Engineer: The target is an LprI family lysozyme inhibitor protein from Methylophaga: MRKTVLVMMGMGLISSIAHAESETHPCQSASDEKSMYDCLQQELKQAETKLSDVYDRLETRYKEDASELMDNPSQADYLAKAQDAWHQYRQTSCDFETYESRTGTGFGSIYTACLLEKTQQRTNYLQWFVDNP

The starting nanobody, numbered sequentially along its chain, is: QVQLVESGGGLVQAGGSLRLSCAASGSISDILRMGWYRQAPGKQRELVAAIIESGLRFYADSVKGRFTISRDNAKNTVYLQMNSLKPGDTAVYYCNLISTDGGIVSKYWGQGTQVTVSS

Structure prediction before any mutation:
């Protein structure tokens, strides 16, 4: 994020094939419910992988920090508890937020999109701590 | 504290079009989803279309290709353009809004607007 901003300030750019920040959701082009669901499931799997990577980086740092201190609980312990609570929050909040859609076609997609958005938000939250030690 | 005002319903012949509007007023926090549901006599309420925070749009299979949901973020208003209407689209249409403030989710419903499609 920080590096990208610096690079873009330095260049007058040809606007022709520019990139991709404010684009339509990648799954919007799906032609039917099955395709939409499969697309969102793939997006969720990728987001969960990204979250796992960010979480592991923080956990490793905080375990290394704690090796000198005999803190109990450690910051790594608090991170693990927060992540467990967040996982429960994701599941139960999406059950609640999508309840009205549960009897219609497209519920699987709406529910998966709820999980996806919360997973991306959690990843961004943890990424800030990675970037700001 | 949030009020949803629906408009645009009415009687229309088969093949015709209608545009529903739902304006949200009051103190509105972050909107997670806005959408349209419908209920025909003797049937359960069903989702027709929804738009979520990211702008992704969802449609019931029965209306896909005929109905279009859109949103005006500046006005907190959601629209449903209904084309190629069929007698089977006859129902009361309800606007729904899901919002969050500080982790507390609120759900709001309009009072409904009747859509009647004559053959």
């Amino acid at each position: 994020m920080r590096k990208t901003v610096l690079v873009m300030m330095g260049m007058g750019l040809i606007s022709s094939i520019a990139h991709a920040e404010s684009e339509t959701h990648p799954c919007q082009s799906a032609s039917d419910e099955k395709s939409m669901y499969d697309c969102l499931q793939q997006e969720l799997k990728q987001a969960e992988t990204k979250l796992s990577d960010v979480y592991d980086r923080l956990e490793t740092r905080y375990k290394e920090d704690a090796s000198e201190l005999m803190d109990n609980p450690s910051q790594a312990d608090y991170l693990a508890k927060a992540q467990d609570a967040w996982h429960q929050y994701r599941q139960t909040s999406c059950d609640f937020e999508t309840y009205e859609s549960r009897t219609g076609t497209g519920f699987g997609s709406i529910y998966t999109a709820c999980l996806l958005e919360k997973t991306q938000q959690r990843t961004n939250y943890l990424q800030w701590f990675v970037d700001n030690p | 504290q949030v009020q949803l005002v629906e408009s645009g319903g009415g009687l229309v012949q088969a093949g015709g079009s209608l545009r529903l509007s739902c304006a949200a007023s009051g103190s509105i926090s972050d909107i997670l989803r806005m959408g349209w549901y419908r209920q025909a006599p003797g049937k359960q309420r069903e989702l027709v279309a929804a738009i979520i925070e990211s702008g992704l749009r969802f449609y019931a299979d029965s209306v896909k290709g005929r109905f279009t949901i859109s949103r005006d973020n500046a006005k907190n208003t959601v629209y449903l353009q209904m084309n190629s209407l069929k007698p089977g689209d006859t129902a009361v249409y309800y606007c729904n809004l899901i919002s969050t403030d500080g982790g507390i989710v609120s759900k709001y419903w309009g009072q409904g607007t009747q859509v009647t499609v004559s053959s």

Analyst: Every structure and binding outcome discussed here is a computational prediction, not a measurement.

Engineer: Does the first step, S54→K in the binder's CDR2, disrupt association with the target?

Analyst: Yes, it is predicted to disrupt it severely. The serine makes backbone and side-chain hydrogen bonds to target E117. Lysine could in principle pair with that glutamate, but no reliable complex emerges, perhaps because it is too long for the space.

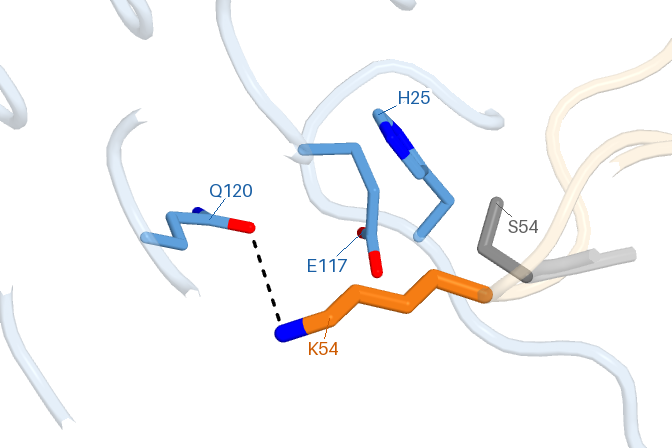
S54→K near target H25, E117 and Q120, with the old side chain gray, the new one orange and target residues blue. These views use one predicted model apiece and draw its polar contacts as dashes; the discussion ignores those that don't recur across predictions.

Engineer: Where does L56→Y, also in CDR2, stand relative to the starting design?

Analyst: Far behind in predicted binding. The leucine nestles against target H25, Q28, M36 and L40, while the tyrosine variant finds no convincing placement. A large ring with a hydroxyl may not fit this partly hydrophobic patch.

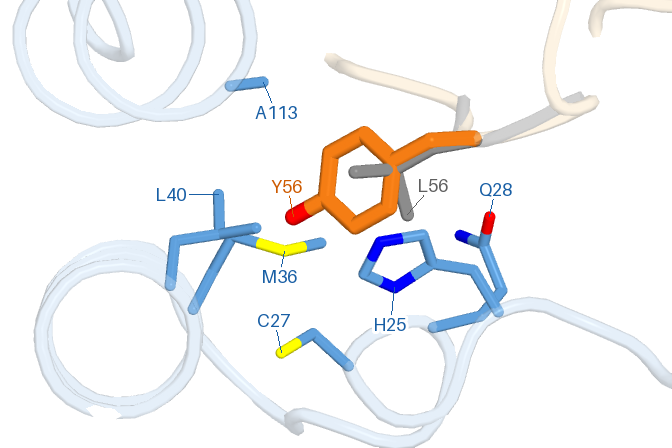
L56→Y laid onto the earlier pose, near target H25, Q28, M36 and L40.

Engineer: Do I52→F in CDR2 and T100→D in CDR3, made together, push affinity up or down?

Analyst: Up, by prediction, and both are carried forward. I52 only grazes target A113 and E117, whereas F52 rests on I110 and A113. Binder position 100 has no stable contact either way. The pose shifts, bringing binder F58 onto target M36 and L40, while binder Y37 and S54 lose hydrogen bonds to S101 and E117. Better hydrophobic packing is a plausible cause, but neither edit can be credited alone.

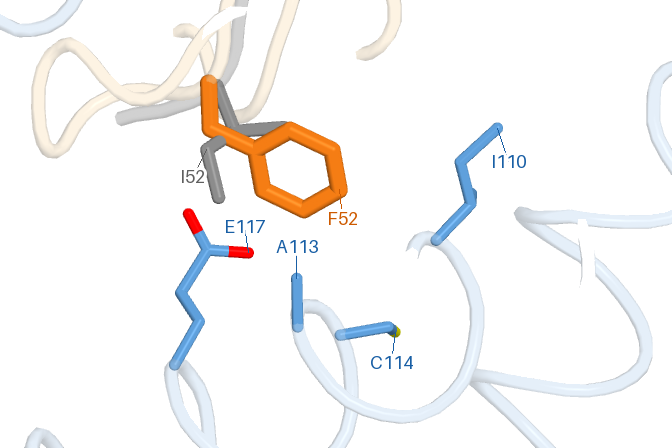
I52→F, with the old binder laid onto the new pose, near target I110, A113, C114 and E117.

Engineer: Does L56→H reduce the binder's affinity?

Analyst: Yes, the predicted reduction is large. The leucine now lies against target H25, Q28 and L40, and histidine leaves no dependable pose. Like tyrosine, it puts a flat, more polar ring where a branched aliphatic group seems to fit.

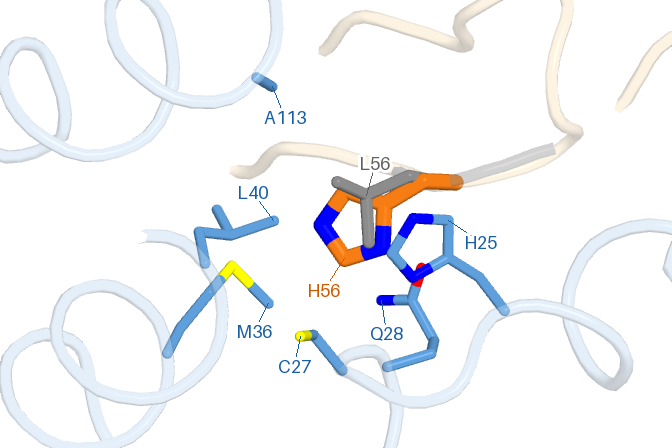
L56→H laid onto the earlier pose, near target H25, Q28, M36 and L40.

Engineer: Quick check on F58→L in CDR2: gain, loss or wash?

Analyst: A predicted gain, so it joins the best design so far. Phenylalanine covers target M36, L40, S109, I110 and A113, and leucine keeps just M36, S109 and I110. The pose shifts again: binder Y37 regains its hydrogen bond to target S101, and binder L56 trades Q28 for M36. The smaller side chain may let the rest of the interface seat better.

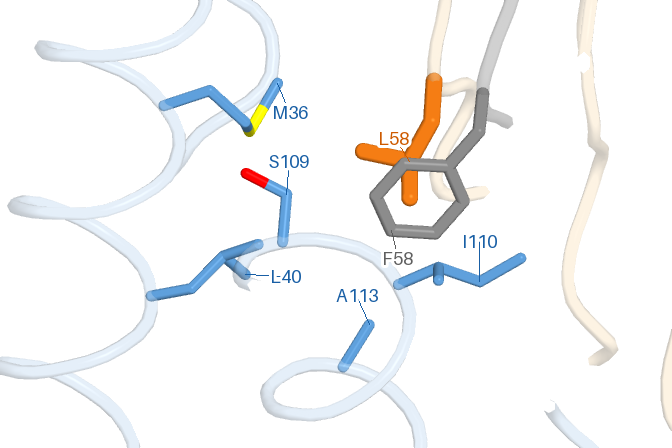
F58→L near target M36, L40, S109, I110 and A113.

Engineer: Does D100→E in the binder's CDR3 disrupt association?

Analyst: No, modelled association is essentially unaffected, and D100 stays. The aspartate just brushes target Y89, and glutamate finds no lasting partner. Keeping the same charge at the rim probably changes little.

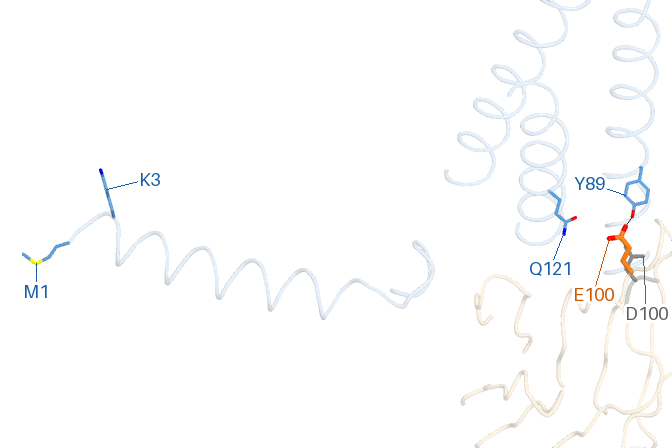
D100→E near target M1, K3, Y89 and Q121.

Engineer: Where does M34→T in CDR1 stand relative to the best design so far?

Analyst: Level in the predictions, so it is not adopted. Neither side chain engages the target. Binder K107 picks up contact with target E97, without evident benefit.

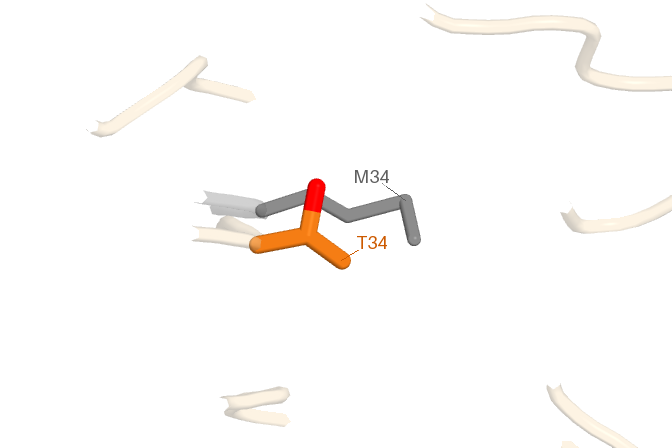
M34→T, with no target residue close enough to be drawn.

Engineer: Does D30→N, also in CDR1, push affinity up or down?

Analyst: Neither direction, as computed, and D30 stays. The aspartate lies against target K3, and the neutral asparagine lets go. That contact apparently contributes little.

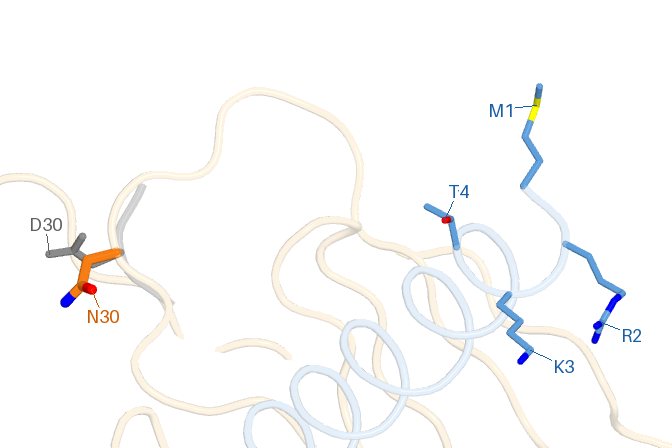
D30→N near target M1, R2, K3 and T4.

Engineer: Does I98→K in CDR3 reduce affinity?

Analyst: Yes, it lowers predicted affinity. Isoleucine sits against target E97, and lysine keeps that contact while adding a salt bridge to target E100. However, binder Y37 stops packing against target S101. Binder K107 already pairs with E100, so another positive charge may not repay the cost of shedding its water.

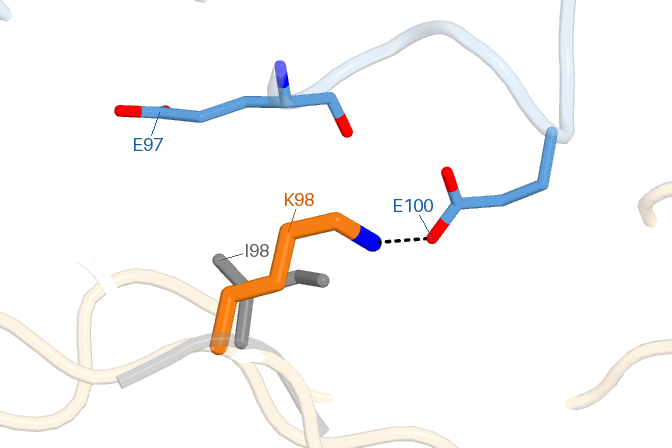
I98→K near target E97 and E100.

Engineer: And F52→R: gain, loss or wash?

Analyst: A large predicted loss. Arginine forms salt bridges with target E97 and E117 and contacts A113 and C114, but gives up the phenylalanine's contact with I110. I infer that this spot prefers hydrophobic cover, which charge pairing does not replace.

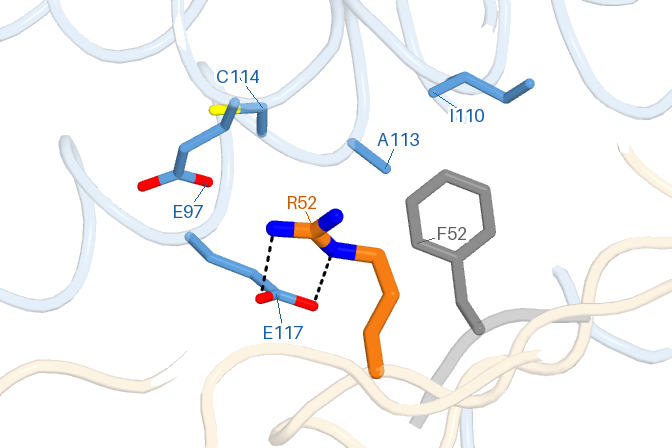
F52→R near target E97, I110, A113, C114 and E117.

Engineer: Does L58→E disrupt association?

Analyst: Yes, badly: the prediction offers no trustworthy complex. The leucine lies on target M36, S109 and I110. Glutamate would probably bury a negative charge there with no positive partner.

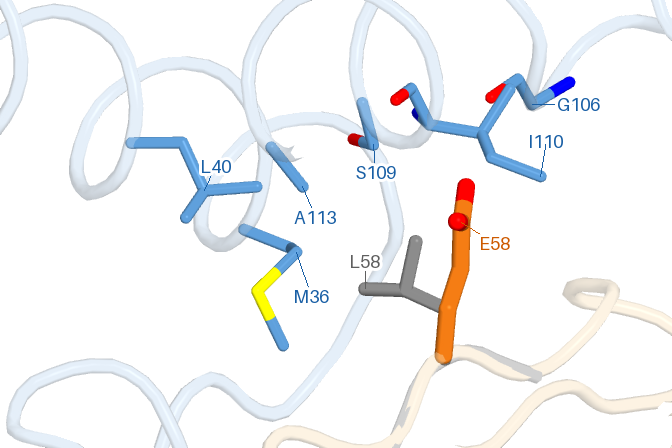
L58→E laid onto the earlier pose, near target M36, L40, S109 and I110.

Engineer: Where does V105→R in CDR3 stand against the best design so far?

Analyst: Behind it in predicted binding. Valine packs against target F96 and E97. Arginine instead hydrogen-bonds to Y89 and Q121 and forms a salt bridge with E97, but leaves F96. The pose shifts, and both it and binder R33 lie near the positive target K118. Repulsion and lost packing may outweigh the new bonds.

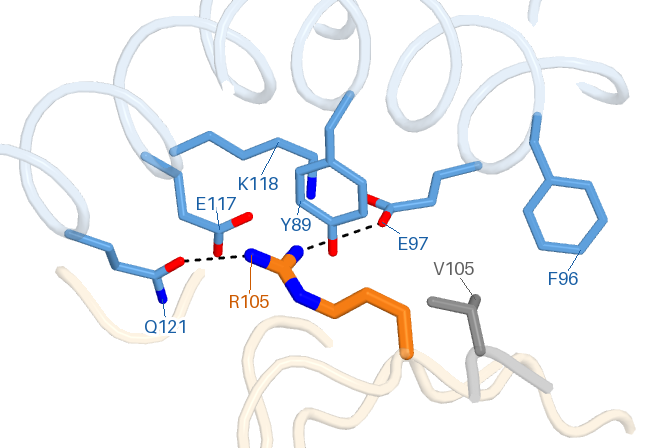
V105→R near target Y89, F96, E97, K118 and Q121.

Engineer: Does L58→P push affinity up or down?

Analyst: Neither, the model suggests, so L58 stays. Proline only skims the leucine's partners, target M36, S109 and I110. Meanwhile binder L47 gains target S101 and I110, and binder L56 reaches C27, which may compensate. Position 58 seems to need a modest nonpolar residue more than extensive contact.

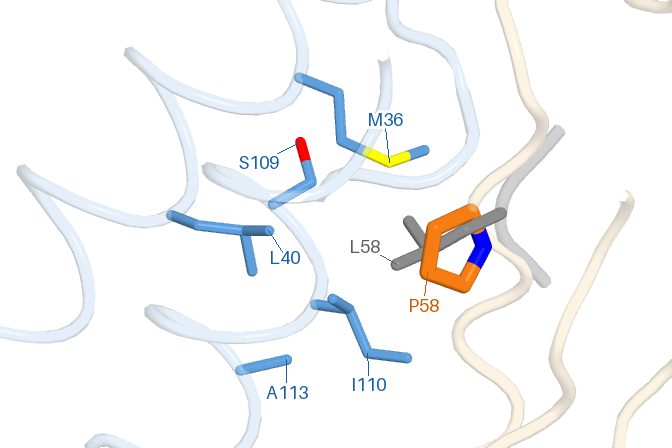
L58→P near target M36, L40, S109, I110 and A113.

Engineer: Does L56→A reduce affinity?

Analyst: Yes, sharply, according to the prediction. The leucine's contacts with target H25, M36 and L40 give way to no credible pose. Alanine is probably too short to fill the patch. Together with tyrosine and histidine, this suggests that size and shape both matter here.

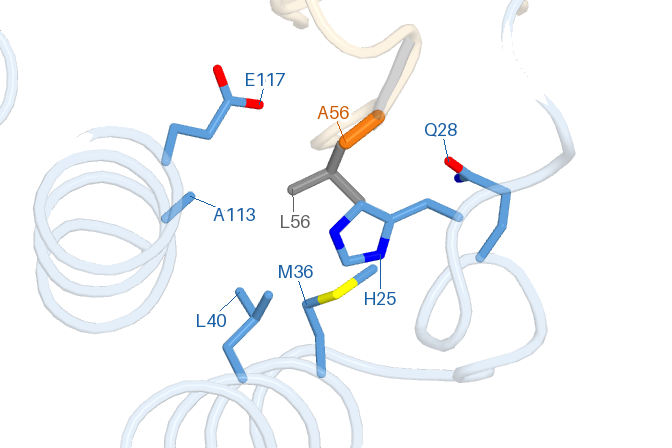
L56→A laid onto the earlier pose, near target H25, Q28, M36 and L40.

Engineer: K107→Y in CDR3: gain, loss or wash?

Analyst: A heavy predicted loss, with no well-defined complex. The lysine hydrogen-bonds to the backbone of target F96, lies against F96 and E100, and forms a salt bridge with E100. Tyrosine lacks the charge and flexibility that likely allow all of this at once.

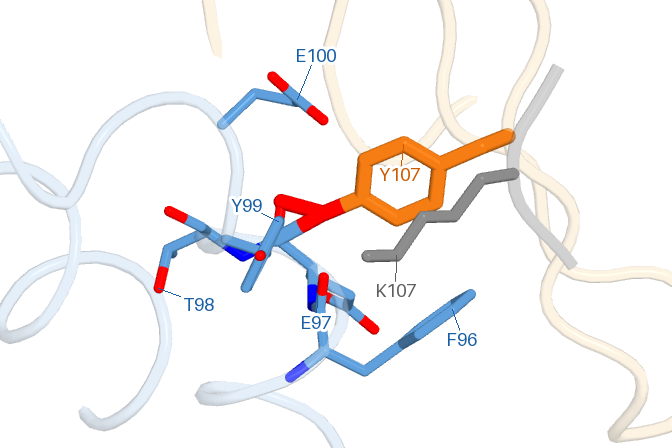
K107→Y near target F96, E97, Y99 and E100.

Engineer: Does E53→S in CDR2 disrupt association?

Analyst: No, it is predicted to promote it, and the edit is kept. The binder's glutamate sits near target E117, negative against negative, while serine makes only glancing contact. No new bond appears, so relief of repulsion is the likely explanation.

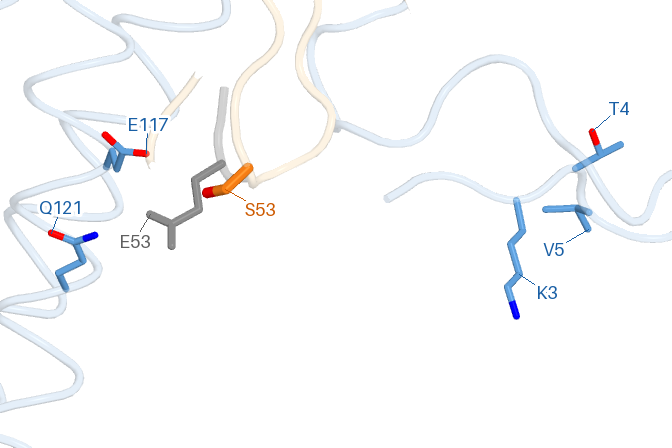
E53→S near target K3, E117 and Q121.

Engineer: Where does R33→W in CDR1 stand relative to the best design so far?

Analyst: Behind, as modelled. The arginine forms salt bridges with both target E97 and E117. Tryptophan hydrogen-bonds to E97 and packs against it and I110, but cannot balance either charge. Binder K64 also loses its salt bridge to target E33, and a restored hydrogen bond from binder S54 to E117 apparently does not make up the difference.

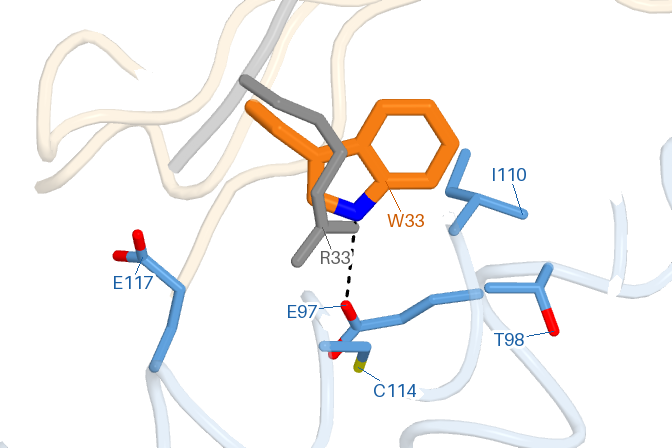
R33→W near target E97, I110, C114 and E117.

Engineer: Which design comes out best overall?

Analyst: The one carrying I52→F, E53→S, F58→L and T100→D. It has a confidently modelled interface and far better predicted binding than the start. Its sequence is: QVQLVESGGGLVQAGGSLRLSCAASGSISDILRMGWYRQAPGKQRELVAAIFSSGLRLYADSVKGRFTISRDNAKNTVYLQMNSLKPGDTAVYYCNLISDDGGIVSKYWGQGTQVTVSS

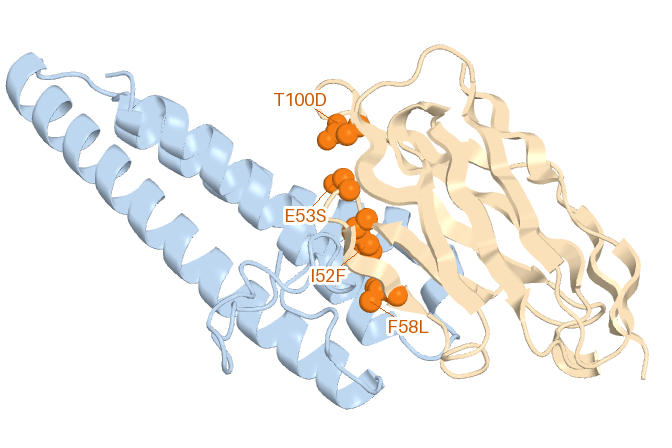
The final complex, with the target pale blue, the binder pale orange and side chains that differ from the start as orange spheres.

Engineer: What does this target want from a binder?

Analyst: The predictions favor well-fitted hydrophobic side chains in CDR2: phenylalanine at 52 on target I110 and A113, leucine at 56 on H25, M36 and L40, and leucine, or about equally proline, at 58 by M36, S109 and I110. They also favor two positive anchors, binder R33 between target E97 and E117, and binder K107 at target E100 and the F96 backbone. Binder I98 and V105 supply nonpolar contact with target E97, while framework Y37, L47 and W109 cover target E100, S101 and I110.

They disfavor a negative charge at binder 53 beside target E117, lysine in place of the small serine at 54, and rings or alanine at 56. Charged replacements at 52, 58, 98 and 105 all lower predicted binding, even where they form salt bridges, so an acidic neighbor alone is no reason to add a positive charge.